# Fitting a helical minibinder to a flavin reductase

How can two helices grip a surface of strands and loops where nonpolar side chains lie beside charged ones? This site on a Streptomyces flavin reductase presents valine, alanine and proline, which can be buried away from water, alongside arginine and glutamate, which need water or polar partners.

Target: MTVHTDTDAPPLTAEAFRSVFRHHAAGVAVVTAHAGRPAGFTATSLSSVAAAPPTLSFSMSTASSSWPVFREASHVGVHILAESQRDLAATFAAGGPDRFAAPTRWRRGPHGVPVLDGVLAWLVCRVEAAVPAGEHRLIVARALTVEPPSGGRPLLYHDRAYARLSEG

Starting binder: HLTPLEKAQITLAEAREAKKKTRERFNAREKELESALAAAISAGDGEEAALVAAILENNRGGKSIVMDIFDMYILKYQRKIERLQQ

This is the structural model for those sequences.
């Protein structure tokens, strides 16, 4: 019986790989920062890295219009979106010059970080590192301040669409 | 128009420089916190000493996590460069 190594198989295509990950349901977050101007983007790459010390990560492209702000910012806001906030997620996912104009409701929070209203929960974090990964940066951040969850239900992203938990 | 090898070499160099700067920042903060802890103990301020000690422990733990992440990415790009040179 012949055992094939990884090098004997045809390489997995990027499309085949992505098609599998479309089935991985994810929570929807918006990450915000301020350095000269507010910036933010919708993320589905948010990860809890460790509870002690409280550490999270997210990725972003250096080609993003938000990168110049995030590169300079010392603190970020991380917002877990509620199921009713599909439009807010779409606003921060779309290209456009003014994600922070009406009807977006926000205020300046701790360390000047933009804090979005009505989210399920939010954290203000200190950026600890931006780890280069090609044209992306893995942002590693320490949570400093939290607003406890409001008890609502999360906005989800699955199969290239926004979704919510079933009633039950 | 960079080749994949050139892109990987740039990323590795950027990661090494970012790691060095990040380590220096953690070390400077650690020294600052160690001085603050000593001062709080000297002043008999038990609440401040406990707070600073907790912050110091979190800084040390955070440094360890971040350095490990850098090392994982540096190794990843070293291996990528080796493969691209074959």
């Amino acid at each position: 019986m012949t055992v094939h190594t990884d090098t004997d198989a045809p390489p997995l295509t990027a499309e085949a790989f992505r098609s599998v990950f479309r089935h991985h349901a994810a929570g929807v977050a918006v990450v915000t920062a301020h350095a000269g101007r507010p910036a933010g983007f919708t993320a589905t790459s948010l990860s809890s890295v460790a509870a002690a010390p409280p550490t999270l990560s997210f990725s972003m492209s250096t080609a993003s219009s938000s990168w110049p702000v995030f590169r300079e910012a010392s603190h970020v806001g991380v917002h877990i979106l509620a199921e009713s906030q599909r439009d807010l997620a779409a606003t921060f996912a779309a290209g456009g010059p003014d994600r922070f104009a009406a009807p977006t409701r926000w205020r300046r929070g701790p360390h000047g970080v933009p804090v979005l209203d009505g989210v399920l929960a939010w954290l203000v974090c200190r950026v600890e590192a931006a780890v280069p990964a090609g044209e992306h940066r893995l942002i590693v951040a320490r949570a400093l301040t939290v607003e406890p969850p409001s008890g609502g239900r999360p906005l989800l992203y699955h199969d290239r669409a926004y979704a919510r938990l079933s009633e039950g | 128009h960079l080749t994949p090898l050139e892109k990987a070499q740039i990323t590795l160099a950027e990661a090494r420089e970012a790691k060095k700067k990040t380590r220096e920042r953690f070390n400077a903060r650690e020294k600052e916190l160690e001085s603050a802890l000593a001062a709080a103990i000297s002043a008999g301020d038990g609440e401040e000493a406990a707070l600073v000690a907790a912050i110091l422990e979190n800084n040390r733990g955070g440094k360890s996590i971040v350095m490990d992440i850098f090392d994982m990415y540096i190794l990843k790009y070293q291996r990528k460069i080796e493969r691209l040179q074959q």

All structures and binding effects here are computed rather than measured. Each step modifies the best design so far and is compared with it; substitutions are kept only where stated. Residues belong to the 86-residue binder unless marked as the target's.

## Step 1: Arg25Met and Phe70Arg

Problem: Arg25, in helix 1, hydrogen-bonds to the backbone of target Glu128. Phe70, in helix 2, covers target Ala129 and Val131. What follows from replacing both?

Solution: Predicted affinity decreases sharply, and no reliable pose emerges. Losing a hydrogen bond and putting charge on a nonpolar patch could both contribute.

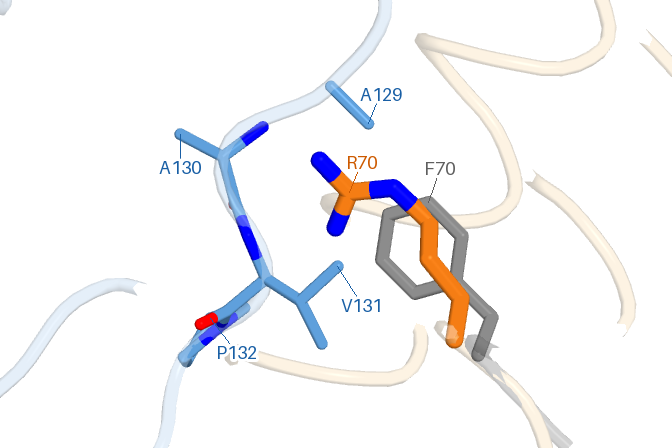
Phe70Arg overlaid on the earlier pose, with the old side chain gray, the new orange, and target Ala129 to Pro132 blue. Here and below, any dashes link polar atoms that lie close in one sampled model; the text counts only contacts that most of the models share.

## Step 2: Ile55Trp

Problem: Ile55, in helix 2, makes no lasting target contact. Does a large aromatic ring matter here?

Solution: Computed binding is essentially unchanged. Tryptophan finds no consistent partner either.

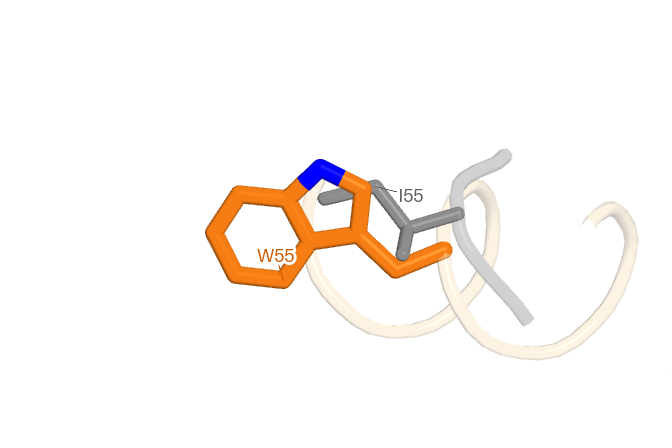
Ile55Trp, with no target residue near enough to draw.

## Step 3: Glu14Ile and Ala15Thr

Problem: Both helix 1 residues touch target Pro132, and Glu14 forms a salt bridge with target Arg137. How do branched replacements fare?

Solution: The modelled interaction gets much weaker, leaving the binder's placement uncertain. Isoleucine cannot form the bridge, and two beta-branched residues may also destabilize the helix.

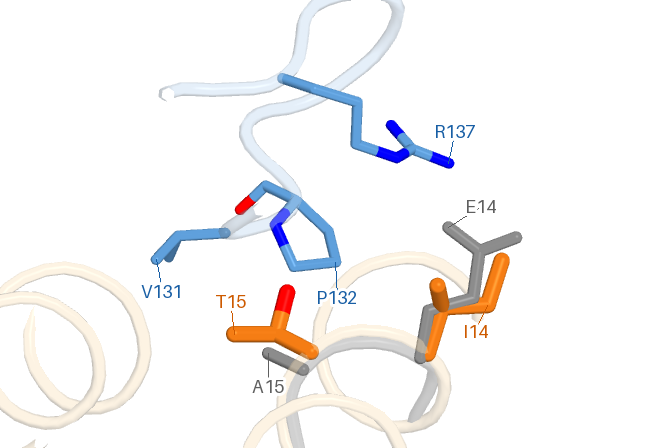
Glu14Ile and Ala15Thr overlaid on the earlier pose, beside target Val131, Pro132 and Arg137.

## Step 4: Ala15Leu and Ile55Trp

Problem: Ala15 rests against target Pro132, while Ile55 lacks a regular partner. What if both grow?

Solution: Predicted affinity increases greatly, and both substitutions are kept. Leu15 meets the same proline, Trp55 remains unengaged, and Arg29 gains a salt bridge to target Glu128. Since Ile55Trp alone was neutral, leucine probably drives the gain, perhaps by covering the proline more fully.

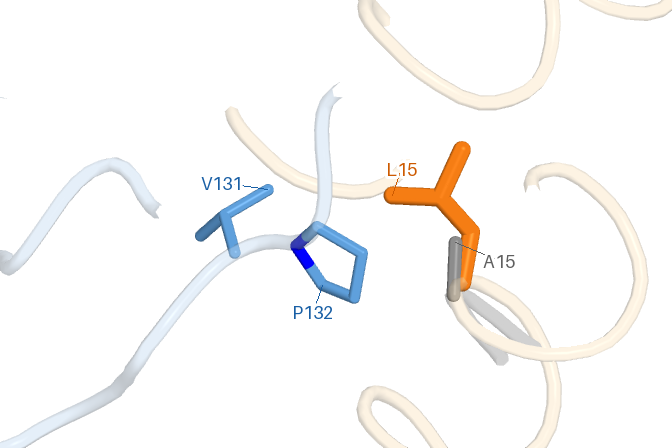
Ala15Leu beside target Val131 and Pro132.

## Step 5: Arg29Tyr

Problem: Arg29, in helix 1, pairs with target Glu128 but lies near the like charge of target Arg126. What does a neutral ring do?

Solution: The variant ranks far worse. Tyr29 makes no persistent contact, suggesting that the bridge outweighs the repulsion.

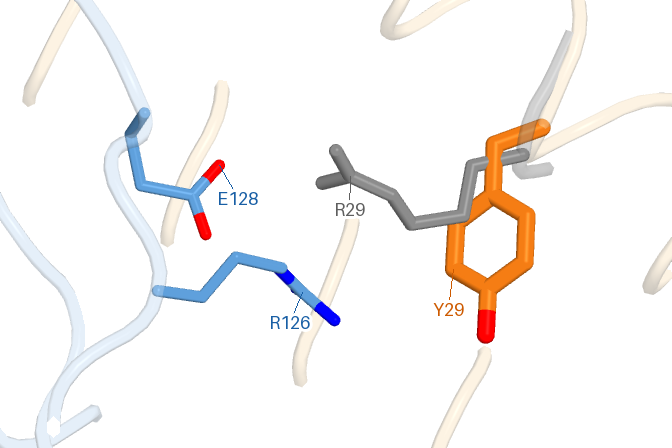
Arg29Tyr with target Arg126 and Glu128.

## Step 6: Asn58Gln and Met72Lys

Problem: In helix 2, Asn58 touches target Pro53 and Met72 has no stable contact. How does the design respond to a longer amide and an added charge?

Solution: Computed binding goes up, and both are carried forward. Gln58 retains the proline contact and adds a backbone hydrogen bond with target Arg142, while Thr11 gains one to the backbone of target Gly134. These bonds may explain the gain, though the unengaged Lys72 could contribute indirectly.

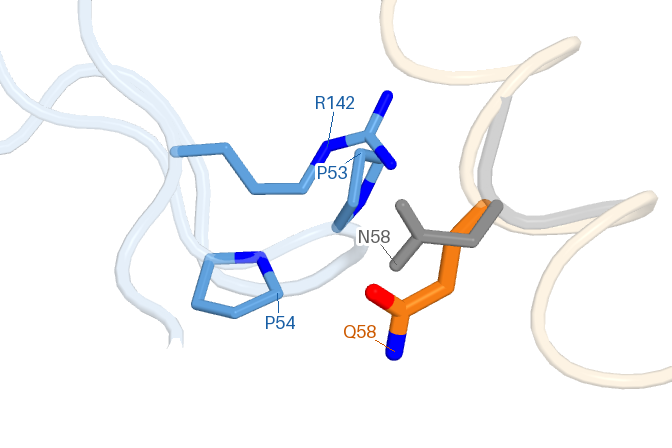
Asn58Gln near target Pro53, Pro54 and Arg142.

## Step 7: Leu15Met and Ala18Val

Problem: Leu15 and Ala18 both sit against target Pro132. What does reshaping this pair do?

Solution: The modelled interaction gets weaker. Both replacements still reach the proline, but Thr11 loses its hydrogen bond, and Arg29 and Trp55 lose packing against target Arg126 and Leu144, respectively. The new shapes may nudge the helices out of position.

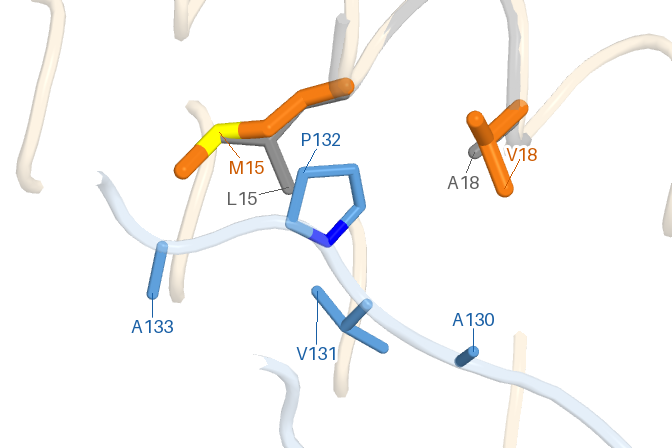
Leu15Met and Ala18Val along target Ala130 to Ala133.

## Step 8: Gly62Thr and Tyr73Trp

Problem: In helix 2, Gly62 grazes target Pro53 and Arg142, while Tyr73 lies across target Val131, Ala133 and Leu138. What comes of adding bulk?

Solution: Predicted affinity decreases. Thr62 reaches target Glu128 and Arg142, but Trp73 misses target Leu138 and Gln58 loses its hydrogen bond. Either substitution could be disturbing the fit.

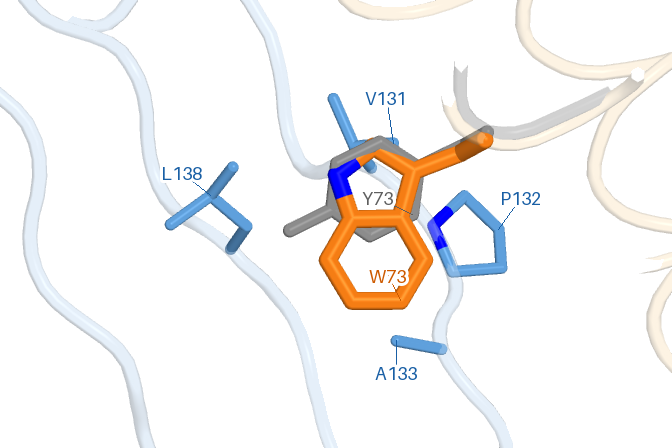
Tyr73Trp among target Val131, Pro132, Ala133 and Leu138.

## Step 9: Phe70Arg and Tyr73Trp

Problem: Phe70 and Tyr73 share the nonpolar patch around target Val131. What if one becomes charged and the other larger?

Solution: Computed binding goes down steeply, and the pose changes. Arg70 hydrogen-bonds to the target backbone at Asp98 and Ala102, Trp73 bonds to target Asp87, and both touch target Pro103. The original patch probably accommodates arginine poorly.

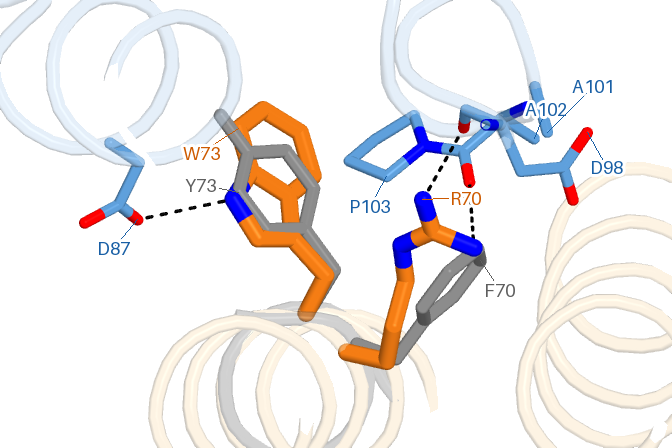
Phe70Arg and Tyr73Trp near target Asp87, Asp98, Ala102 and Pro103, with the old binder overlaid on the new pose.

## Step 10: Thr11Met and Asn59Leu

Problem: Thr11, in helix 1, touches target Ala133 and bonds to the backbone of target Gly134. Asn59, in helix 2, skims target Arg142. How do nonpolar replacements compare?

Solution: They score far below the best design so far. Met11 contacts target Pro132 and Gly134 without the hydrogen bond, and Leu59 has no regular partner. Losing threonine's hydroxyl is a plausible cause, though it is not isolated.

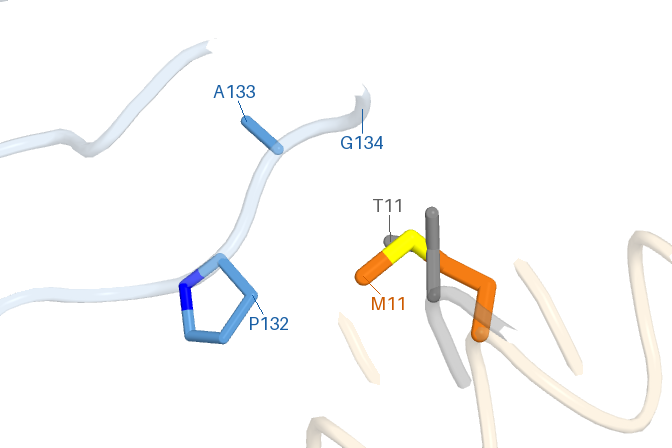
Thr11Met beside target Pro132, Ala133 and Gly134.

## Step 11: Gln58Asp

Problem: Gln58 touches target Pro53 and has a backbone hydrogen bond with target Arg142. What does a short acid do here?

Solution: The modelled interaction gets stronger, and Asp58 is kept. It trades those contacts for a salt bridge with target Arg142, against which Trp55 now packs. Charge pairing likely explains the gain.

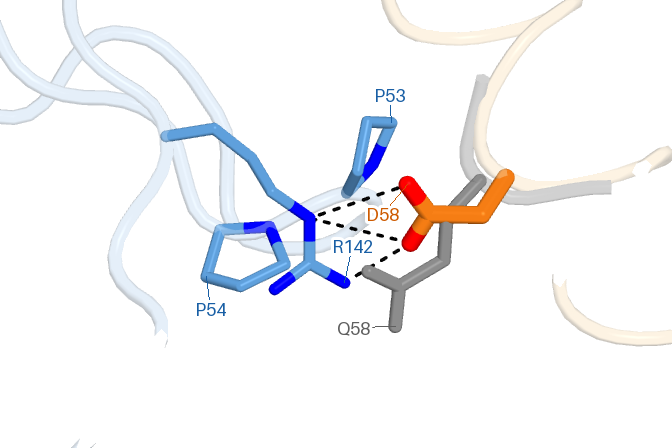
Gln58Asp near target Pro53, Pro54 and Arg142.

## Step 12: Glu14Ser and Arg29Glu

Problem: Glu14 pairs with target Arg137, and Arg29 with target Glu128, close to target Arg126. What if one charge is removed and the other reversed?

Solution: The design ranks worse. Glu29 bridges to target Arg126 and Arg25 to target Glu128, but Ser14 retains only the contact with target Pro132. The new pairs apparently fail to make up for the old.

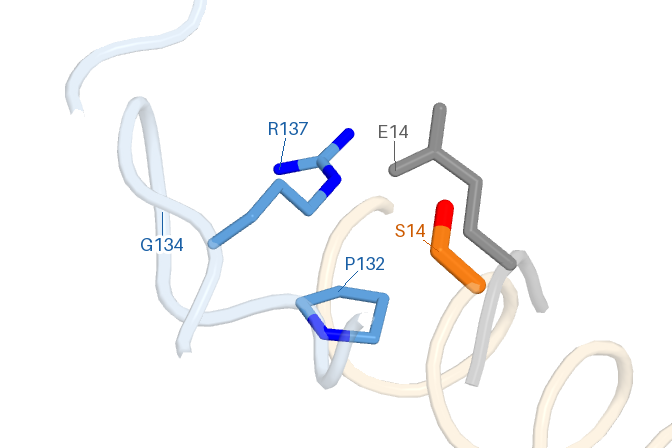
Glu14Ser with target Pro132, Gly134 and Arg137.

## Step 13: Leu15Ile and Phe70Asn

Problem: Leu15 meets target Pro132, and Phe70 spans target Ala129 and Val131. What happens with an isomer and a small amide?

Solution: Predicted affinity decreases greatly. Ile15 still meets the proline, whereas Asn70 only brushes target Val131, pointing to lost nonpolar burial as the likelier cause.

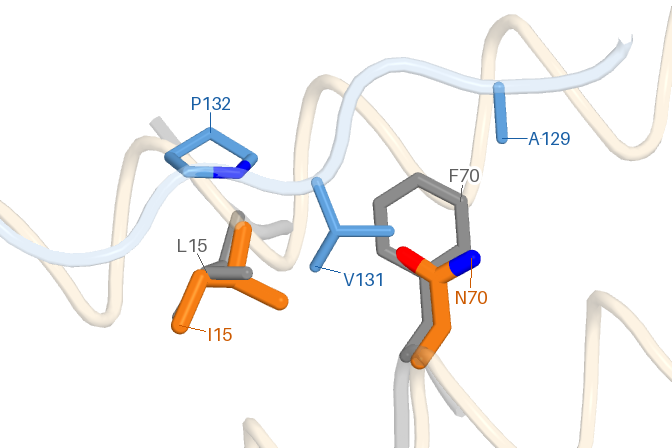
Leu15Ile and Phe70Asn with target Ala129, Val131 and Pro132.

## Step 14: Ala18Leu and Phe70Leu

Problem: Ala18 touches target Pro132, and Phe70 covers target Ala129 and Val131. How does leucine serve at both positions?

Solution: Computed binding goes down sharply. Leu70 reaches only target Val131, Leu18 makes glancing contacts, and Thr11 and Tyr77 lose target Ala133. Leucine may be too large at 18, too small at 70, or both.

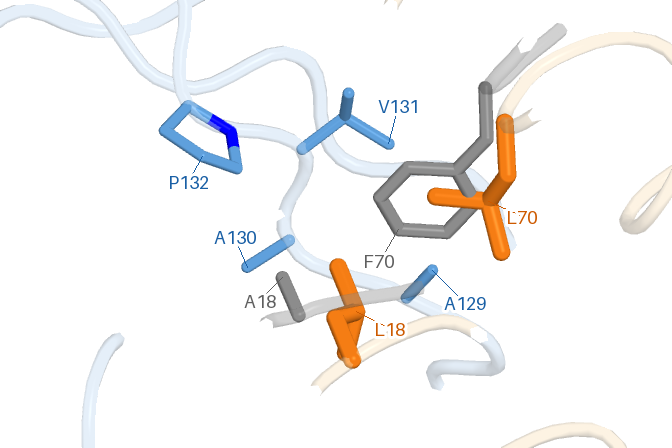
Ala18Leu and Phe70Leu along target Ala129 to Pro132.

## Step 15: Tyr73Trp

Problem: Tyr73 contacts target Val131, Ala133 and Leu138. What does tryptophan do on its own?

Solution: It scores below tyrosine. Trp73 keeps the first two contacts but loses target Leu138, and Tyr77 slips off target Ala133. The larger ring seems to fit less well.

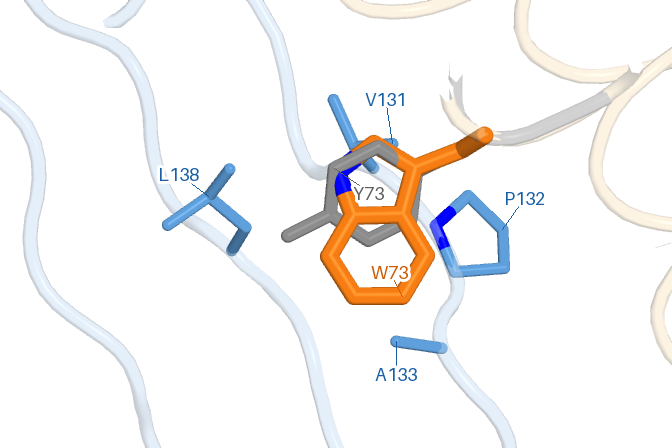
Tyr73Trp beside target Val131, Ala133 and Leu138.

## Step 16: Tyr73Glu

Problem: What if an acid replaces Tyr73 against those same three nonpolar residues?

Solution: The modelled interaction gets weaker. Glu73 touches only target Val131, probably because it lacks the ring's breadth and its charge prefers water.

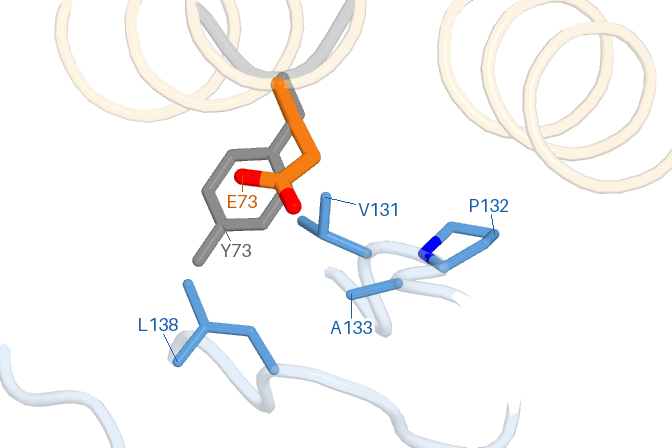
Tyr73Glu beside target Val131, Ala133 and Leu138.

## What this target wants

The best design overall comes from step 11 and ranks far better than the start. It carries Ala15Leu, Ile55Trp, Asn58Asp and Met72Lys.

Final binder: HLTPLEKAQITLAELREAKKKTRERFNAREKELESALAAAISAGDGEEAALVAAWLEDNRGGKSIVMDIFDKYILKYQRKIERLQQ

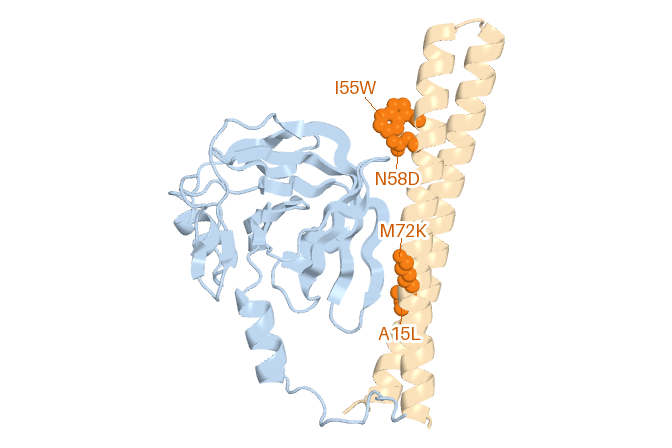
The final complex, with the target pale blue, the binder pale orange and the changed side chains as orange spheres.

The predictions favor a closely fitted nonpolar center: Leu15 and a small Ala18 against target Pro132, Phe70 across target Ala129 and Val131, and Tyr73 reaching target Leu138. Ile65, Ile69 and Tyr77 extend this surface, although no step varies them.

Around it, they favor matched polar partners: Glu14 with target Arg137, Arg29 with target Glu128, Asp58 with target Arg142, and Thr11 with the backbone of target Gly134. Single substitutions support the choices at binder positions 29, 58 and 73, while the other preferences are inferred from paired changes.

The predictions disfavor charged or smaller residues in place of the central aromatics, tryptophan at position 73, and changes that give up the surrounding salt bridges.